Recognition of a DUF222 domain by a helical minibinder

The target is a DUF222 domain-containing protein from Phytoactinopolyspora, and the sequence used may be a single domain of it.

Target sequence: MTAPDPDRLLTLADQILAGDVDTPRARSSRSAAILGRTALERLVQNLCARHSLEVSAASMRVQLACLSAVAPSIASDASMAWWGLSRACHQHAYEIAPSHDEVRRFLARVRQLSG

The site combines a loop, from Ser52 to Ser59, with a helical stretch from Arg61 to Val70. Its aliphatic side chains are interspersed with serines and the charged Glu54 and Arg61. The binder has 83 residues and faces the site with its first two helices.

Starting binder: MSRDERLKLKMVATFVSALRAIRSAIKSRGDSDGLESRIRAFTNYFLPRLDEAFDDDDDLDDENFEAFASSASFSAFDLLRDA

All structures and outcomes here are computed, with changes in binding reflecting how a structure predictor judges each interface. Each trial modifies the working design, the best so far, and is compared with it.

1. Alanine in place of the binder's Leu47, glutamine in place of Asp51 and arginine in place of Phe54 are predicted to impair binding severely. The original residues line the second helix: Leu47 rests against target Val55 and Ala58, Asp51 hydrogen-bonds to target Ser59, and Phe54 covers target Arg61, Val62 and Ala65. The variant has no reliable pose. Lost nonpolar surface and a new positive charge near Arg61 are plausible causes, but cannot be separated.

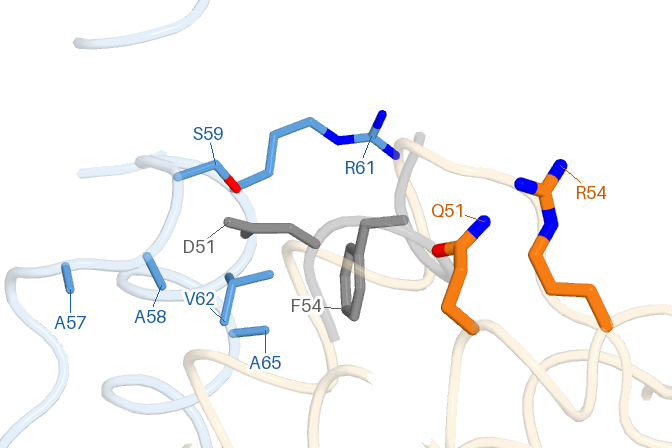
Glutamine in place of Asp51 and arginine in place of Phe54, laid onto the earlier pose near target Ser59, Arg61 and Val62, with old side chains gray, new ones orange and target residues blue. These views use one predicted model apiece and draw its polar contacts as dashes; the text follows the consensus of the predictions, so the two can differ.

2. With alanine in place of the binder's Thr14, lysine in place of Arg23 and glycine in place of Asp51, the modelled interface deteriorates sharply. Position 14 makes no steady contact either way. Lys23 hydrogen-bonds to target Ser52 but lacks arginine's salt bridge to target Glu54. Gly51 loses the hydrogen bonds to Ser59 and only grazes target Val62. Either loss could contribute, as could glycine's tendency to loosen a helix.

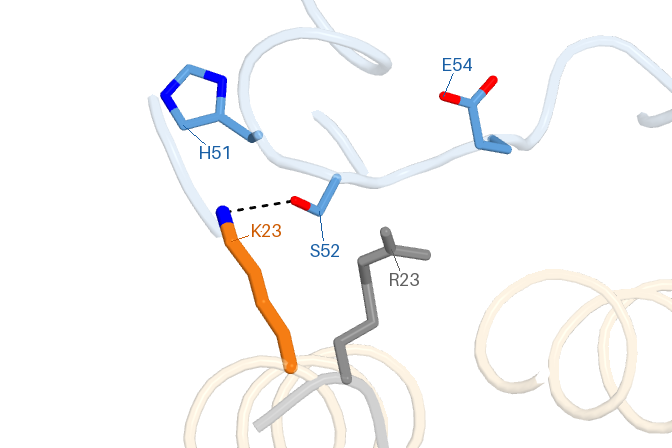
Lysine in place of Arg23, with target His51, Ser52 and Glu54.

3. Glutamate in place of the binder's Arg3 leaves predicted binding about the same. Neither residue makes lasting contact with the target, which probably explains why reversing the charge matters so little. The working design keeps arginine.

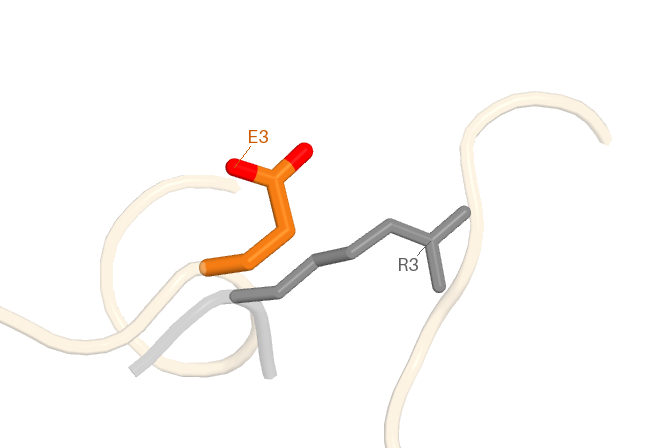
Glutamate in place of Arg3, with no target residue close enough to draw.

4. Serine in place of the binder's Asp4 also makes little difference to the modelled interface. This neighboring position in the first helix is out of contact before and after, and the mutation is not retained.

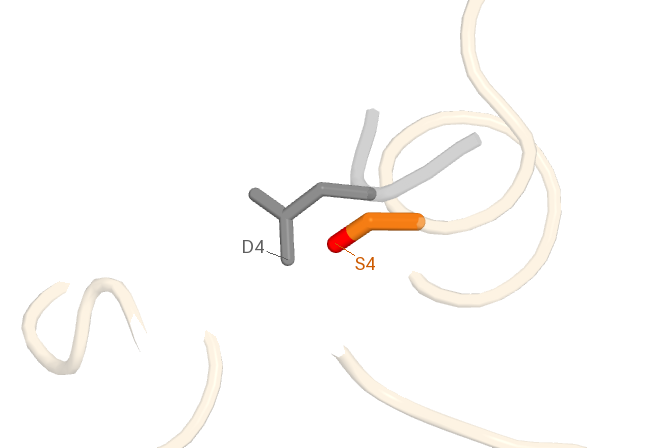
Serine in place of Asp4, with no target residue within drawing range.

5. A binder with glutamine in place of Arg23, asparagine in place of Ser32 and glycine in place of Asp51 is predicted to bind far worse. No dependable pose emerges. Ser32 lies in a loop with no steady target contact, while the other mutations remove the side chains that pair with target Glu54 and Ser59. The same two positions change in trial 2, so their separate effects remain unresolved.

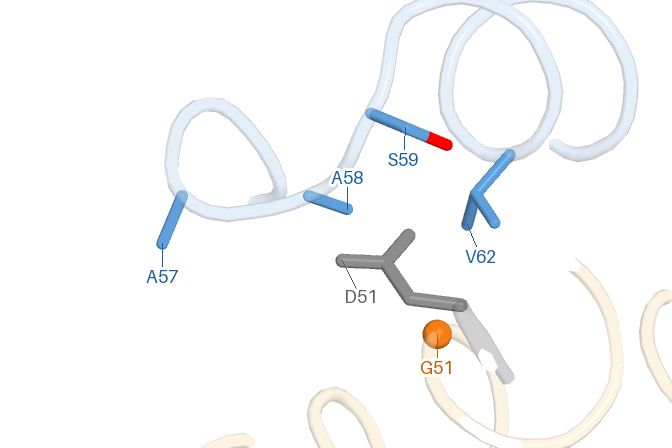
Glycine in place of Asp51, with target Ala57, Ala58, Ser59 and Val62.

6. With asparagine alone in place of the binder's Asp51, predicted binding holds steady. The amide preserves the hydrogen bonds to the side chain and backbone of target Ser59 and still lies against target Ala58, although it no longer packs against Ser59. Size and hydrogen bonding therefore seem to matter more here than negative charge. Aspartate stays in the working design.

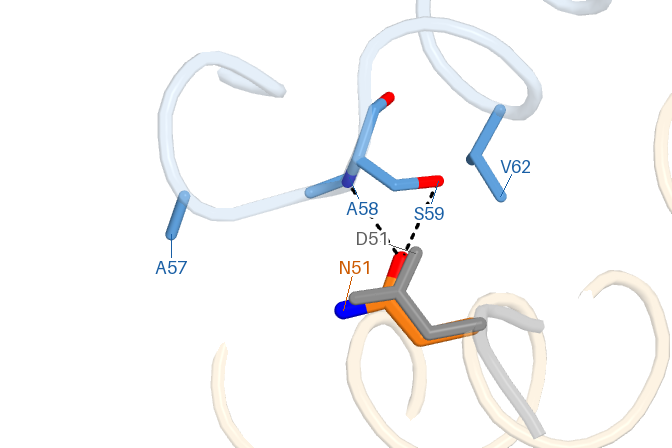
Asparagine in place of Asp51, beside target Ala58 and Ser59.

7. Glutamate in place of the binder's Phe54 is predicted to diminish binding greatly. Phenylalanine lies across target Arg61, Val62 and Ala65, and its backbone hydrogen-bonds to Arg61. A carboxylate could in principle pair with that arginine, yet the variant cannot be placed with confidence. The patch apparently needs a broad nonpolar face more than a complementary charge.

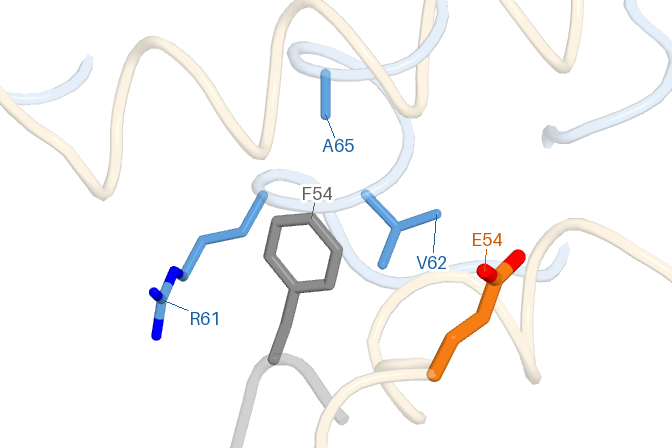
Glutamate in place of Phe54, laid onto the earlier pose by target Arg61, Val62 and Ala65.

8. With glutamate in place of the binder's Phe15, the modelled interface deteriorates badly. The ring projects from the first helix onto target Val55 and Cys66, and without it the pose is uncertain. These residues offer no compensation for stripping water from a charged group, a likely reason for the loss.

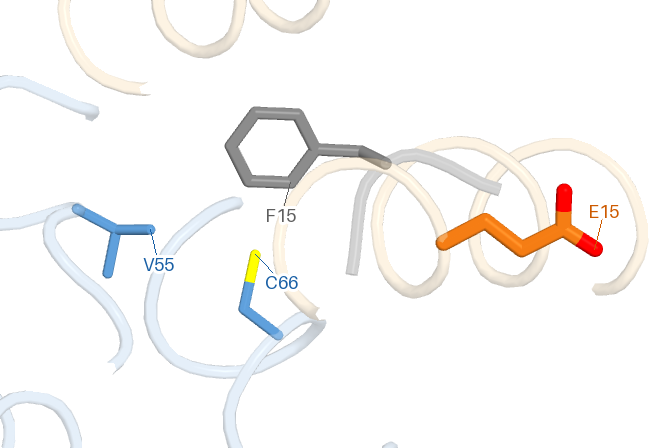
Glutamate in place of Phe15, overlaid on the earlier pose with target Val55 and Cys66.

9. Valine in place of the binder's Phe15, arginine in place of Thr43 and tryptophan in place of Leu50 together are predicted to impair binding heavily. No trustworthy pose is found. Originally Thr43 only brushes target Glu54, while Leu50 meets target Val62. Valine may be too short to replace the ring, or tryptophan too bulky for leucine's space, but the trial isolates neither.

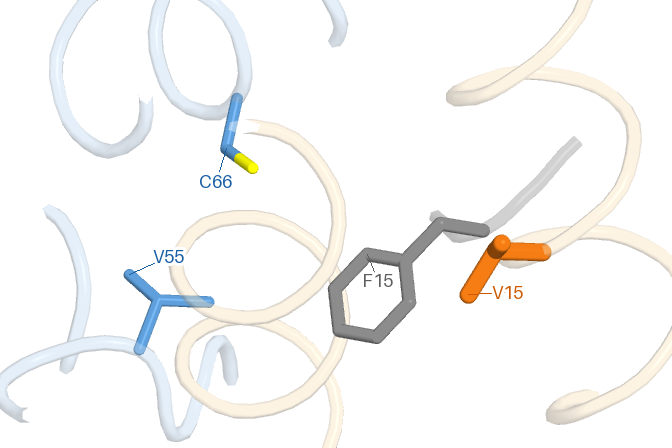
Valine in place of Phe15, set on the earlier pose near target Val55 and Cys66.

10. With asparagine in place of Leu19, the binder is predicted to bind worse. Like leucine, the new residue lies against target Leu53, but the salt bridge from binder Arg23 to target Glu54 disappears. A short polar side chain is probably a poor partner for Leu53, and it may unsettle the neighboring turn of the first helix.

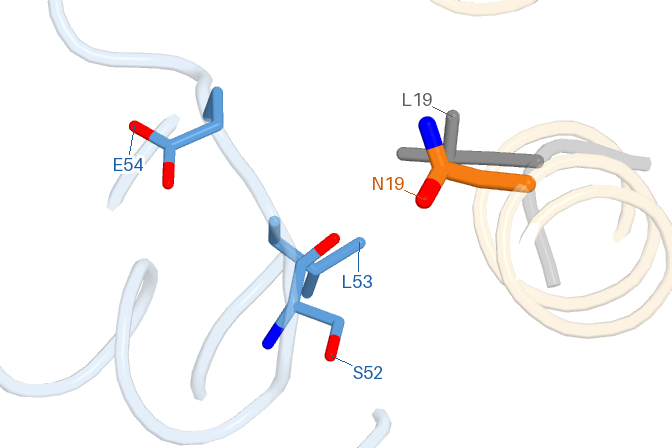
Asparagine in place of Leu19, with target Ser52, Leu53 and Glu54.

11. Aspartate in place of the binder's Leu47 is predicted to diminish binding drastically. Leucine fits against Val55 and Ala58 in the target loop, whereas the variant has no convincing pose. The two side chains branch similarly, which suggests that losing nonpolar character is the main problem.

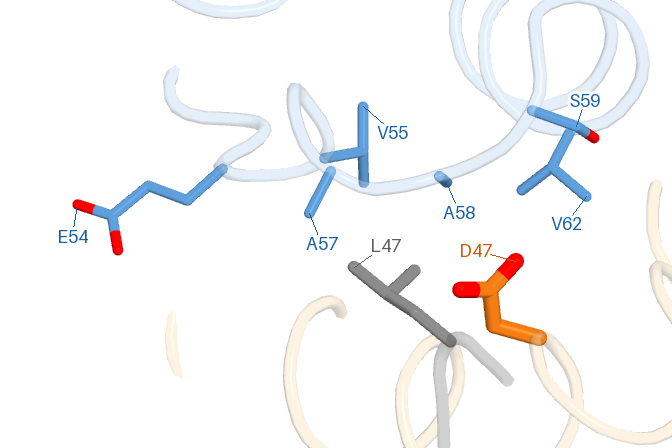
Aspartate in place of Leu47, among target residues including Val55, Ala58 and Val62.

12. With serine in place of the binder's Ile39, glycine in place of Leu47 and asparagine in place of Leu50, the modelled interface deteriorates steeply. The original side chains contact, respectively, target Glu54, the Val55 and Ala58 pair, and Val62. The variant's placement is unreliable. Stripping so much nonpolar surface from the second helix is a likely cause, though no single mutation can be blamed.

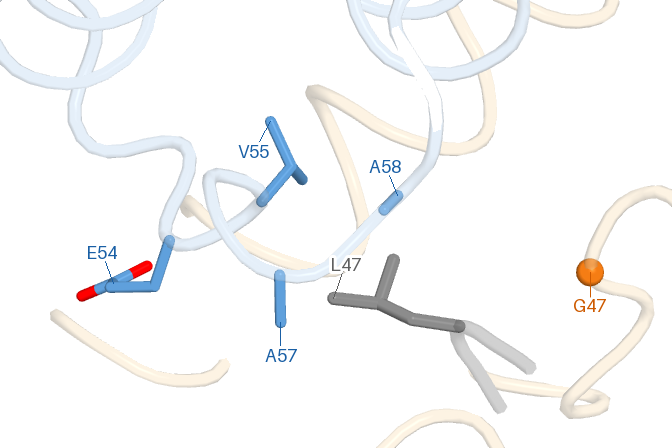
Glycine in place of Leu47, laid onto the earlier pose near target Glu54, Val55 and Ala58.

13. Serine in place of the binder's Leu19 is predicted to impair binding. It scarcely reaches target Leu53, against which leucine sits closely. Taken with asparagine in trial 10, this suggests that short polar residues neither match that surface nor gain a useful hydrogen bond in exchange.

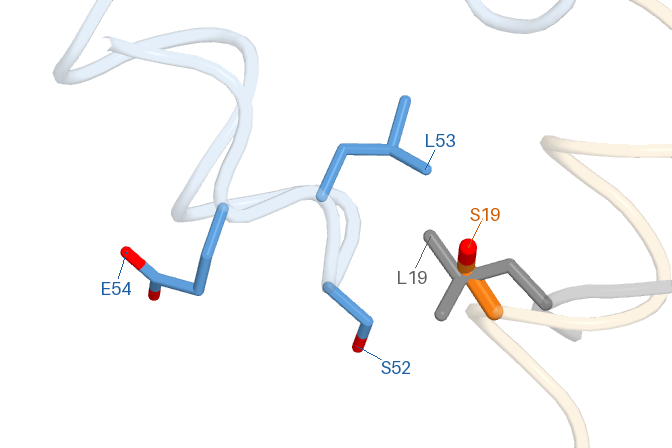
Serine in place of Leu19, facing target Ser52, Leu53 and Glu54.

14. Arginine in place of the binder's Leu19, leucine in place of Arg23 and arginine in place of Ser70 are predicted to boost binding. Arg19 trades packing against target Leu53 for a hydrogen bond to the backbone of target Ser52, perhaps because it has the reach that asparagine and serine lack. Leu23 gives up the salt bridge to target Glu54 and only skims Ser52. Position 70, in the third helix, remains out of contact. The gain belongs to the combination, and all three mutations enter the working design.

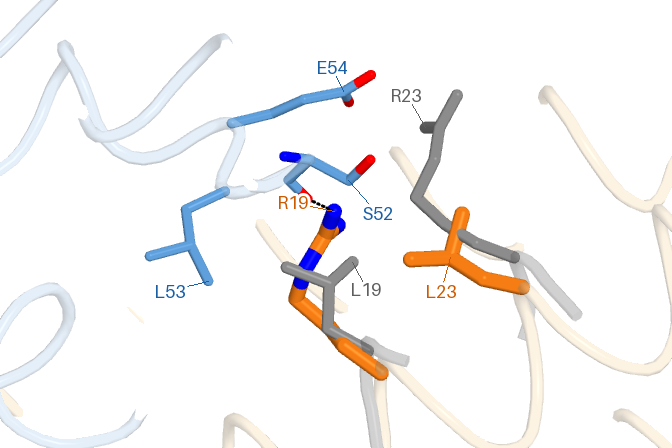
Arginine in place of Leu19 and leucine in place of Arg23, with target Ser52, Leu53 and Glu54.

15. With alanine in place of the binder's Val12, the modelled interface improves. The smaller residue still meets target Ala65 and Cys66. Elsewhere, binder Arg19 gains a hydrogen bond to the backbone of target Leu53, while binder Asp51 stops packing against Ser59 but keeps its hydrogen bonds. Alanine suits a helix better than branched valine and may let the first helix settle more closely. The mutation is carried forward.

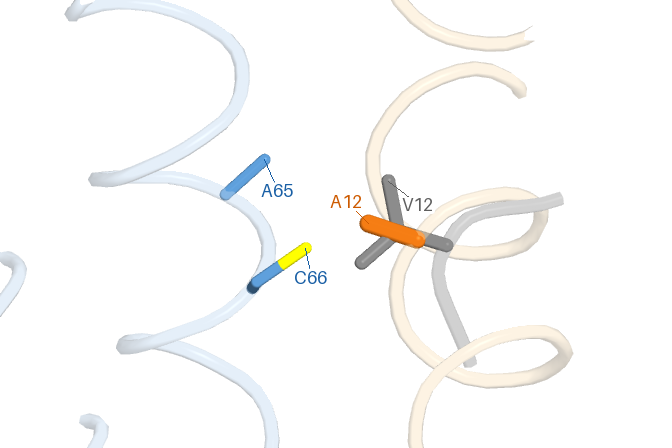
Alanine in place of Val12, against target Ala65 and Cys66.

16. A binder with arginine in place of Leu23, valine in place of Leu50 and glutamine in place of Phe54 is predicted to bind much worse, and the working design stands. No secure pose is obtained. Position 23 regains its original residue, but both side chains that cover target Val62 become smaller. Losing the ring could be enough, as trial 7 suggests, although glutamine is not tested alone.

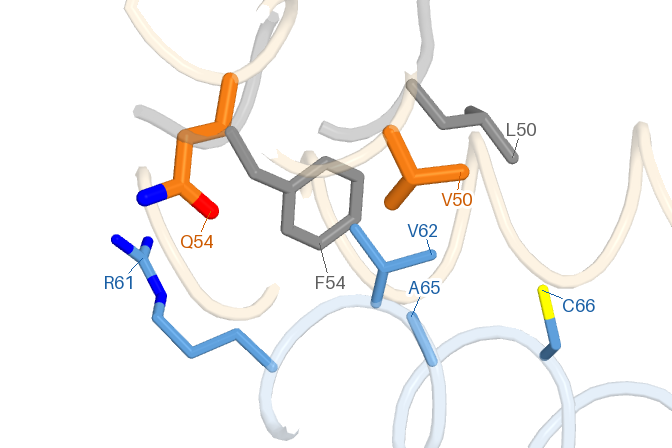
Glutamine in place of Phe54 and valine in place of Leu50, overlaid on the earlier pose with target Arg61, Val62, Ala65 and Cys66.

17. Aspartate in place of the binder's Phe77 leaves predicted binding essentially unchanged. Neither residue engages the target from this position in the third helix. Binder Arg19 picks up contact with target Leu53, without evident benefit, and the mutation is not kept.

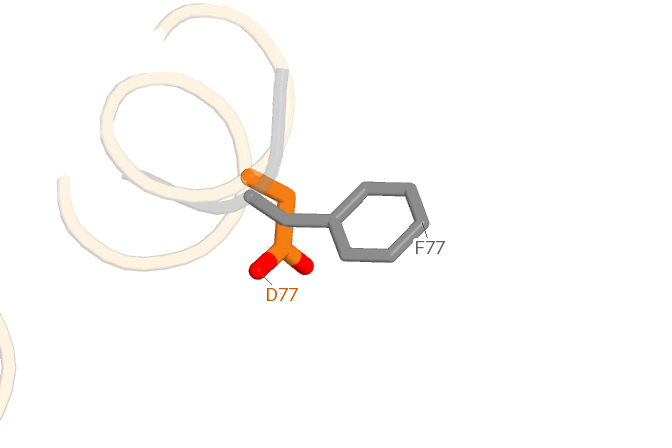
Aspartate in place of Phe77, with no target residue near enough to show.

The best design is that of trial 15, which carries Ala12, Arg19, Leu23 and Arg70. Its interface is modelled with confidence, and it is predicted to bind far better than the starting binder.

Final binder: MSRDERLKLKMAATFVSARRAILSAIKSRGDSDGLESRIRAFTNYFLPRLDEAFDDDDDLDDENFEAFARSASFSAFDLLRDA

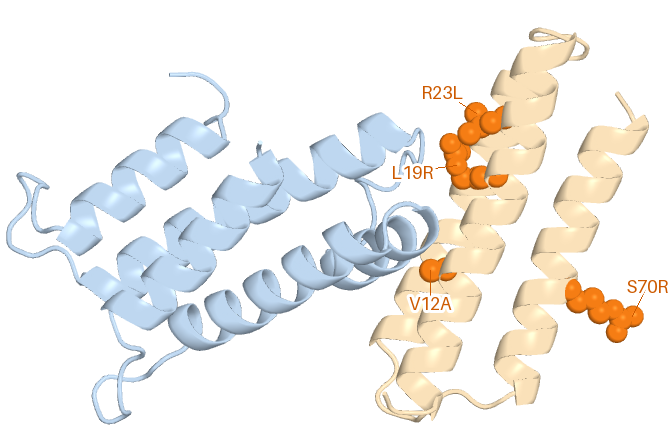
The final complex, with the target pale blue, the binder pale orange and side chains that differ from the start as orange spheres.

The predictions favor a nonpolar center with hydrogen bonds to the target loop. Single mutations give the clearest support to the binder's Phe15, against target Cys66, Leu47, against target Val55 and Ala58, and Phe54, across target Arg61, Val62 and Ala65. The binder's Leu9, Val16 and Leu50 add packing, but are not tested individually. At binder position 12, small alanine is preferred to valine.

Around this center, binder position 51 accepts aspartate or asparagine as a partner for target Ser59. Position 19 appears to need either leucine's nonpolar bulk or a long donor that reaches the backbone of target Ser52 and Leu53; the best design uses arginine, alongside Leu23, and manages without a salt bridge to target Glu54. The predictions argue against acidic residues at binder positions 15, 47 and 54, short polar residues at 19 and, less certainly, glycine at 51.